The target is an HTH arsR-type domain-containing protein from Pseudomonadota: MEQKDKIDFQSGAADAAELLKKMSNPHRLLILCSLMNDELSVSELNERIDLSQSALSQHLASLRQANLVTTRKEKQTVLYQLNSNEVIQIISTLHSIYCAE

The starting design is a 92-residue minibinder: GYSEKEVKKVIKKVKKELEKYLKENGIKYEIEMISEEGNAFLLKLEGYGFIEAYYDKNNNDGEFLLNDDKVEKKLYDELEKILEKVVKEILN

The predicted pose of the binder on its target:
């Protein structure tokens, strides 16, 4: 493996580890799964996830910081969505393994 | 987007100005910082309504936002004006 390729692999592994670390919470995974095919408001997420509004908002803030979700404002309502294709791919895989429909 | 220091400064000032407005208008509230980075807080207004003030670094190259649930539009509009004013004053 050339030195350049080795450096690129190590950087990618660190990025992947950080992303997985930010996902490693059951409530965060449920949030991410809920967003797999839908854009949802905080209220809509709270209907699906049994958390206090404060705990849900804390998880959403962490997910935004981790680049796992992003938001879109529609009038005064904020809608959450998954931030990237790689997040979608990971969550889709986990969903197919653990959350059969 | 903006630095963590700039974001924290804006969020801290927004919090202070929103609290001032609510107190001056006799609106009961509870407030909670909801991120370790100091980039978001939750403002629960009397009843079941809430406002989340936050910075989304992934939206439009970084944007400060208010999210609300069940808050009357007139009140929301006044709080949003305060957020926009603070952002402009600190970040130009």
């Amino acid at each position: 493996m050339e030195q350049k390729d080795k450096i690129d692999f190590q950087s990618g592994a660190a990025d992947a580890a950080e992303l997985l670390k930010k996902m490693s919470n059951p409530h965060r995974l449920l949030i991410l799964c809920s967003l797999m095919n839908d854009e949802l408001s905080v209220s809509e997420l709270n209907e699906r996830i049994d958390l206090s509004q404060s705990a849900l908002s804390q998880h959403l803030a962490s997910l935004r910081q981790a680049n796992l979700v992003t938001t879109r404002k529609e009038k005064q309502t904020v809608l959450y969505q998954l931030n990237s294709n790689e997040v979608i791919q990971i969550i889709s895989t986990l969903h197919s393994i653990y959350c059969a429909e | 987007g903006y630095s963590e220091k700039e974001v924290k400064k804006v969020i801290k000032k927004v919090k202070k100005e929103l609290e001032k407005y609510l107190k001056e208008n006799g609106i009961k509230y509870e407030i909670e910082m909801i991120s370790e980075e100091g980039n978001a807080f939750l403002l629960k207004l009397e009843g079941y309504g809430f406002i989340e003030a936050y910075y989304d670094k992934n939206n439009n190259d970084g944007e400060f936002l208010l999210n609300d649930d069940k808050v009357e539009k007139k009140l929301y509009d006044e709080l949003e004006k305060i957020l926009e004013k603070v952002v402009k004053e600190i970040l130009n």

The site spans a helical face of the target, from Q53 to Q65, and the neighbouring strands and loop that carry T70, T71, K73, Q76 and V78. The binder meets it mainly with four strands and their loops. All structures and binding outcomes here come from computation, with no experimental measurement.

Round 1 tries A40I on binder strand 2, where alanine only grazes target A61 and R64. Predicted binding is about unchanged. Isoleucine makes no firmer contact, and some polar links elsewhere drop out, including the salt bridge from binder E52 to target R64. The start remains the working design.

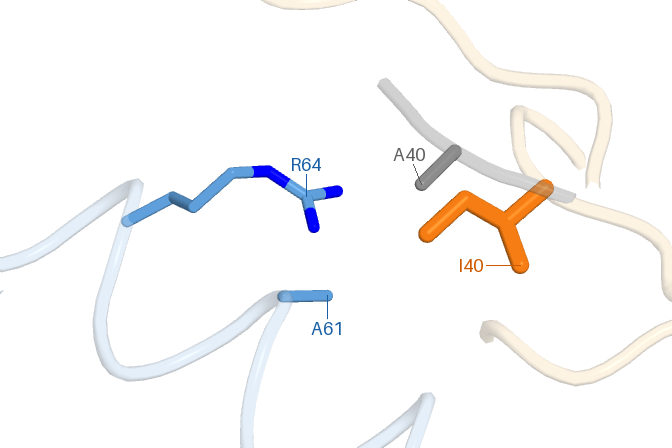
A40I beside target A61 and R64, with the old side chain gray, the new one orange and target residues blue. Each close-up shows one of several predicted models, with close polar atoms joined by dashes; the text goes by what most predictions agree on, which may be fewer bonds.

Round 2 tests F50H+N59A. Binder F50, on strand 3, rests against target Q53, while loop residue N59 brushes target T70 and T71. The pair comes out ahead in the prediction and enters the working design. Both new residues keep much the same contacts. Histidine may be a better polar partner for glutamine, but neither edit can be credited alone.

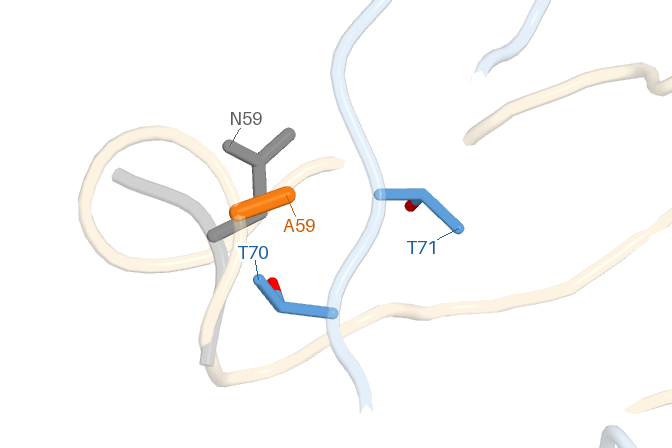
N59A beside target T70 and T71.

Round 3 makes E37L, at a binder loop residue lying against target Q65. The prediction is level, and E37 stays. Leucine leans on the same glutamine, suggesting that this contact needs no charge.

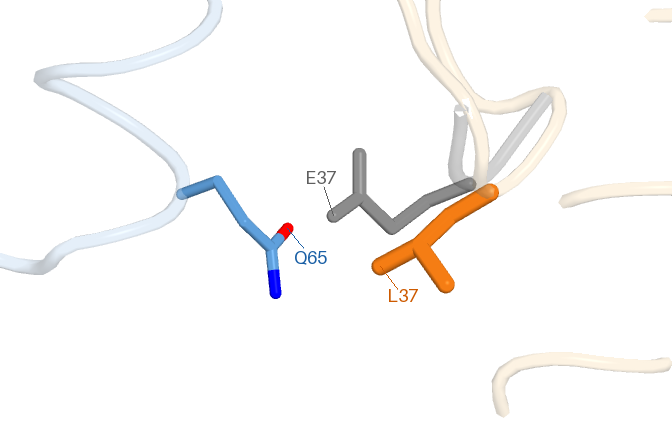
E37L beside target Q65.

In round 4, L66A shortens a strand 4 side chain that scarcely reaches target V78. The edit is expected neither to help nor to hurt, and is set aside. Alanine is similarly peripheral, so bulk here probably contributes little.

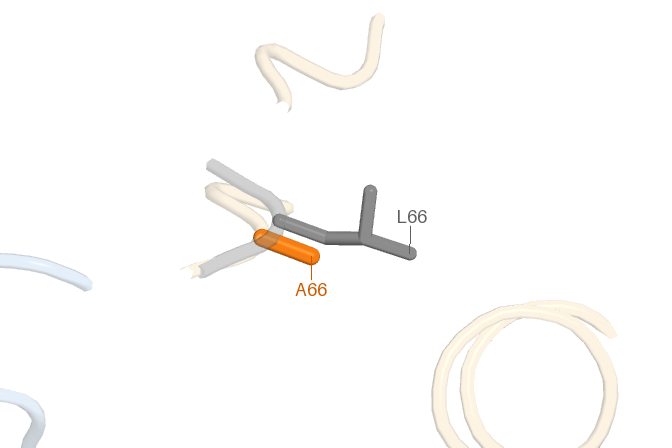
L66A, with no target residue close enough to draw.

Round 5 tries E80D in binder helix 2, where glutamate forms a salt bridge with target K73. Predicted binding holds steady, and E80 is retained. Aspartate keeps the bridge, so either acid seems long enough.

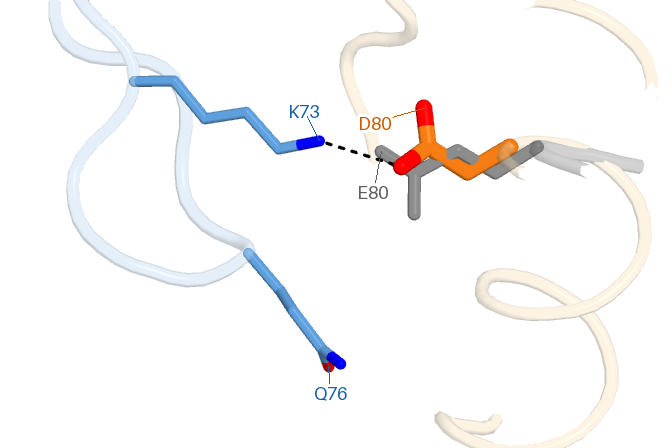
E80D beside target K73 and Q76.

Round 6 brings N67F to strand 4, where the binder's asparagine sits against target V78. The variant is a far poorer predicted binder and is dropped. It has no reliable placement on the target from which to read contacts. An aromatic ring may be too large for this spot.

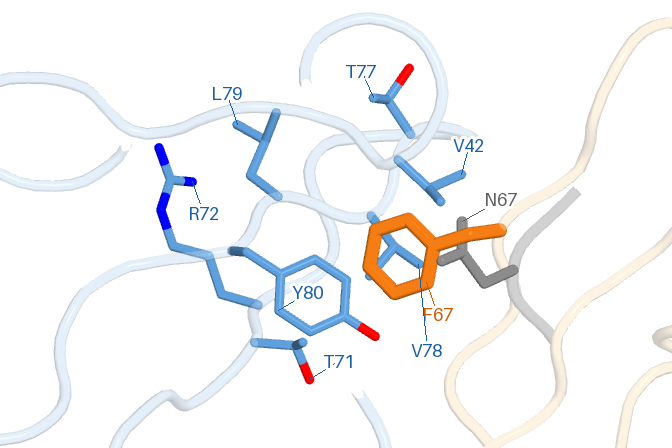
N67F laid onto the earlier pose, among target V42, T71, R72, T77, V78, L79 and Y80.

Round 7, Y55F, removes the hydroxyl from a strand 3 tyrosine in marginal contact with target R64. It falls far behind in the prediction, and Y55 stays. No dependable complex emerges, and the tyrosine's faint contact does not explain so large a loss.

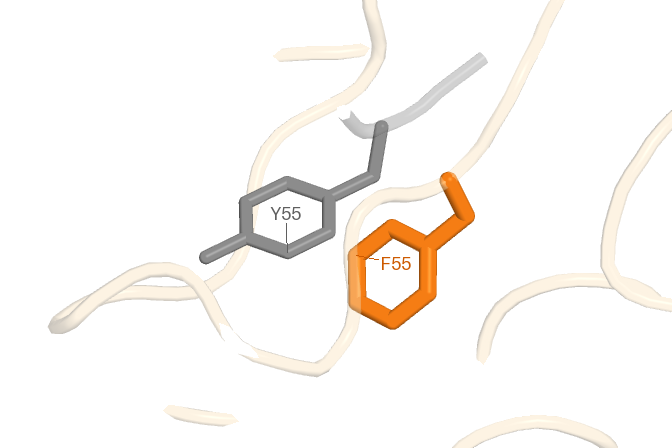
Y55F, with no target residue near enough to show.

Round 8 tests Y54L on the same strand. This tyrosine lies against target R64 and T71 and hydrogen bonds to the latter. The result is a better predicted binder and becomes the working design. Leucine keeps the R64 contact and gives up T71, while binder D56 settles against target T71 and binder N58 bonds to the backbone of target R64. The smaller side chain may let the adjoining loop seat more closely.

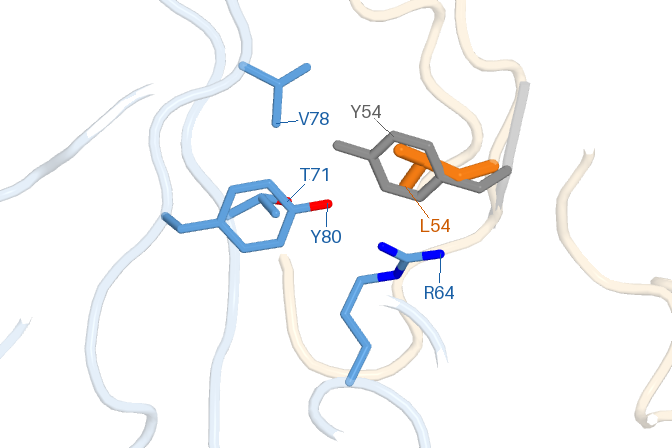
Y54L among target R64, T71, V78 and Y80.

Round 9 makes D68T on strand 4, where aspartate hydrogen bonds to target Q76 through both backbone and side chain. The edit is expected to hurt greatly and is discarded. The binder's placement becomes uncertain. Threonine, which branches close to the main chain, may suit the local backbone shape poorly.

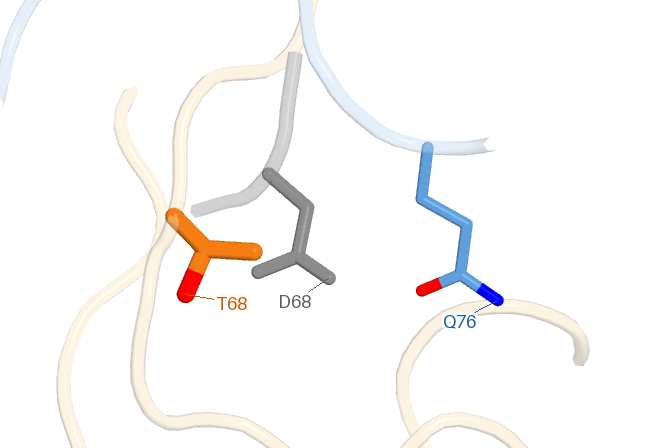
D68T beside target Q76.

Round 10 combines K57A+D69E. Binder loop residue K57 rests on target Q65 and hydrogen bonds to its backbone and to target N67. Binder D69, on strand 4, only skims target S43 and T77. The pair comes out far behind in the prediction and is not kept. No trustworthy pose remains. Losing the lysine's bonds is a plausible cause, though this round cannot separate the edits.

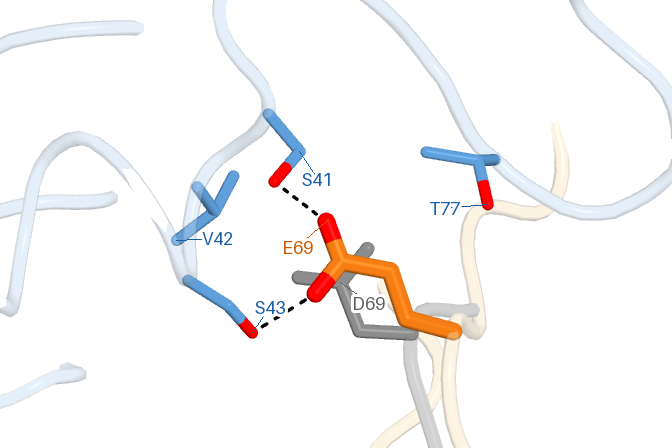
D69E beside target S41, V42, S43 and T77.

Round 11 tries N67Y+D69I. In the working design, binder N67 touches target V78 and bonds to its backbone, while binder D69 grazes target S43 and T77. This is a much poorer predicted binder, and both edits are dropped. The complex is too uncertain to interpret, but the result echoes N67F: a ring may crowd the site and forfeit the amide's hydrogen bond. D69I could also contribute.

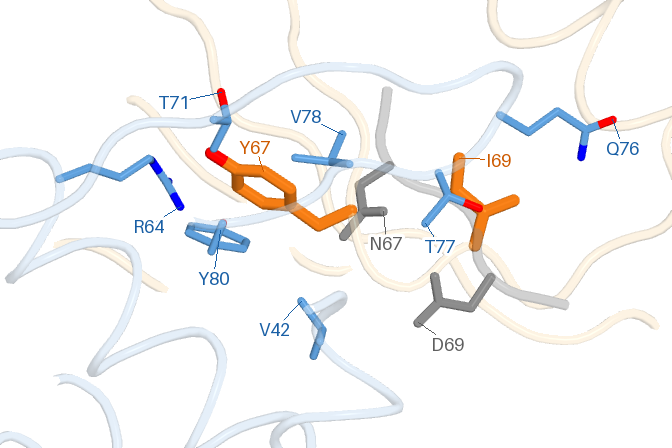
N67Y+D69I laid onto the earlier pose, among target V42, R64, T71, Q76, T77, V78 and Y80.

Round 12 tests D68A, trimming the aspartate that bonds to target Q76. The variant lands far behind in the prediction and is set aside. Again there is no reliable pose. Alanine is small and unbranched, so bulk alone seems unlikely to explain the losses here.

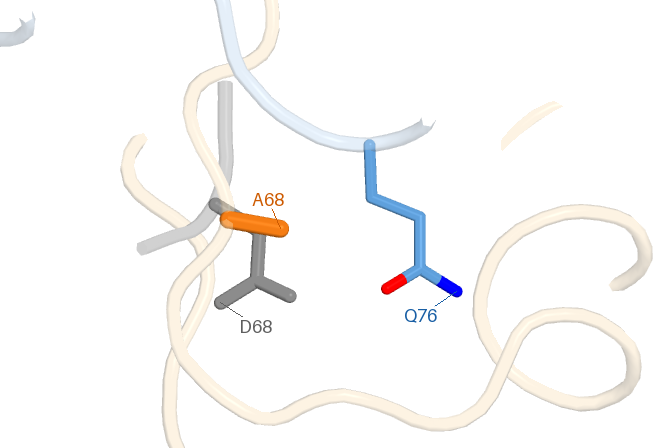
D68A beside target Q76.

Round 13, D68G, removes that same side chain, and its hydrogen bond to target Q76, altogether. The variant is a far better predicted binder and becomes the working design. Glycine holds Q76 through its backbone, and binder D69 now pairs with the Q76 backbone too and rests on target T77. Backbone geometry is the likely reason: glycine readily adopts conformations that aspartate tolerates and that alanine and threonine disfavor, which would fit all four residues.

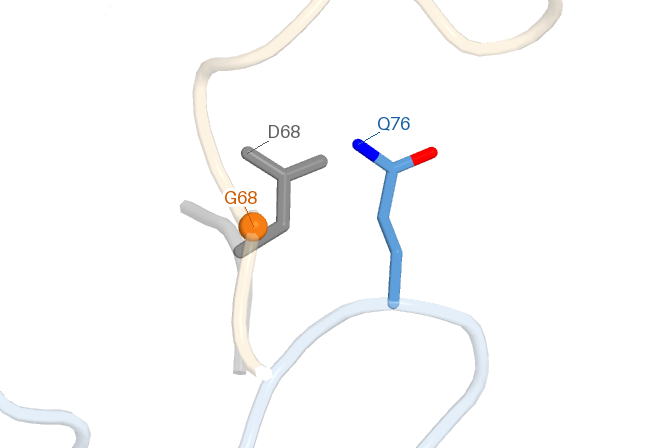
D68G beside target Q76.

Round 14 puts I34E on strand 1, where isoleucine lies against target S57 and Q58. The edit is expected to help and is carried forward. Glutamate hardly reaches Q58, but binder M33 now meets target S54 and S57, and binder E4 bonds to target Q65. Binder E32 loses its hydrogen bonds and binder E52 its salt bridge. The gain may reflect a reseating of the strand more than any contact of the glutamate itself.

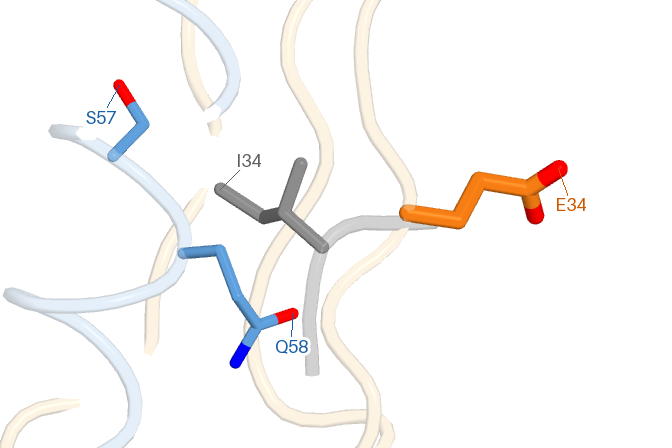
I34E beside target S57 and Q58.

Round 15 tries D69E alone, replacing an aspartate that now hydrogen bonds to target S43. The prediction is about even, so D69 stays. Glutamate keeps that bond, pairs with the target Q76 backbone and touches target T77. This points toward K57A as the trouble in round 10, although the working design has since changed.

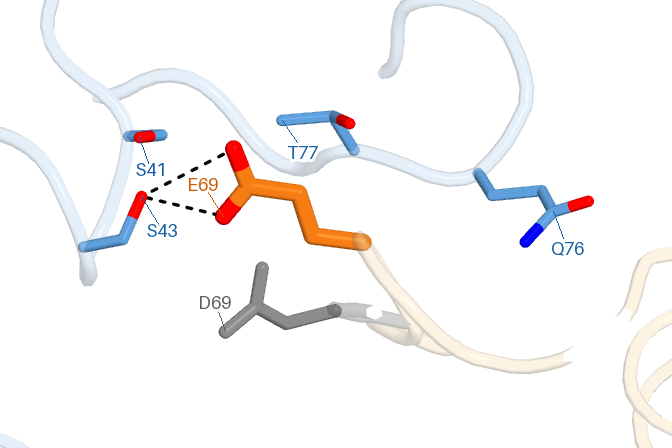
D69E beside target S41, S43, Q76 and T77.

In round 16, E4Q neutralizes the helix 1 glutamate that bonds to target Q65. It is a comparable predicted binder and is not adopted. Glutamine only brushes Q65, suggesting that the bond adds little.

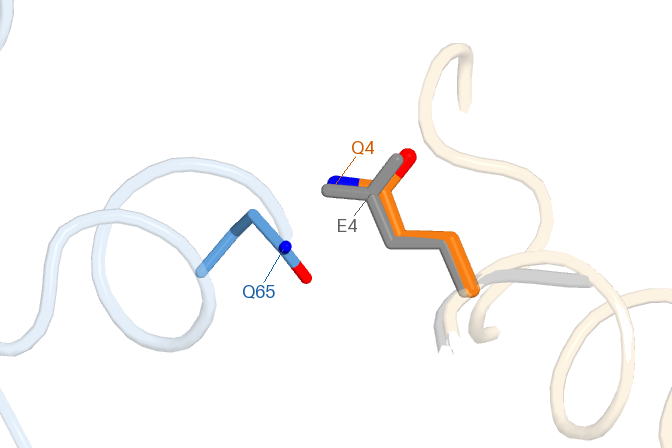
E4Q beside target Q65.

Round 17 makes D69Y, exchanging the aspartate bonded to target S43 for an aromatic residue. Predicted binding stays about the same, and the working design stands. Tyrosine lies against S43 without the hydrogen bond, so the position appears to accept varied size and charge.

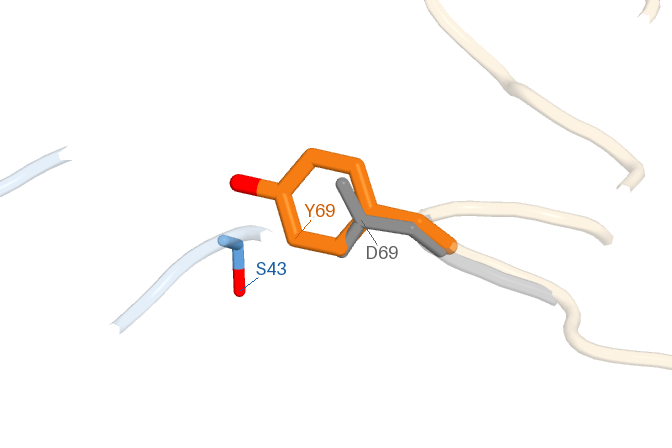
D69Y beside target S43.

The best design overall carries I34E+F50H+Y54L+N59A+D68G and is a far better predicted binder than the start, with a confidently modelled interface: GYSEKEVKKVIKKVKKELEKYLKENGIKYEIEMESEEGNAFLLKLEGYGHIEALYDKNANDGEFLLNGDKVEKKLYDELEKILEKVVKEILN

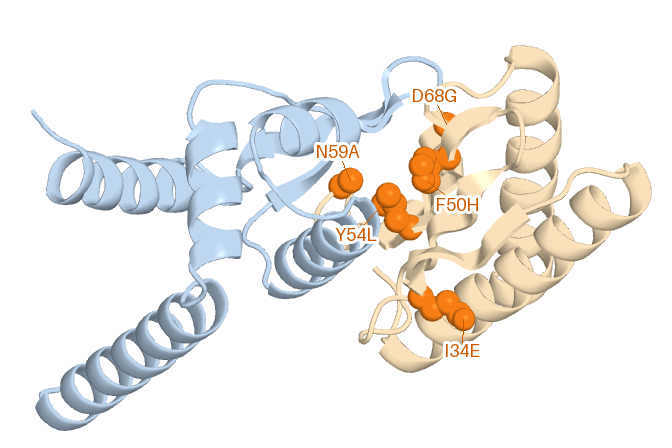
The final complex, with the target pale blue, the binder pale orange and side chains that differ from the start as orange spheres.

The predictions favor a binder whose strand 4 meets the backbone of target Q76 and V78, with glycine at binder position 68 and asparagine at 67. On strand 3 they favor leucine over tyrosine at 54, against target R64, and tyrosine over phenylalanine at 55. The polar binder stretch D56, K57 and N58 then supplies hydrogen bonds to the target between R64 and T71. Near the target's polar helix, glutamate is preferred to isoleucine at binder position 34, and histidine at 50 is favored together with alanine at 59. Either acid at binder position 80 pairs with target K73.

Binder positions 4, 37, 40, 66 and 69 tolerate the single edits tried. The predictions argue against aromatic rings at binder position 67, alanine or threonine at 68, removing the Y55 hydroxyl and, less certainly, shortening K57.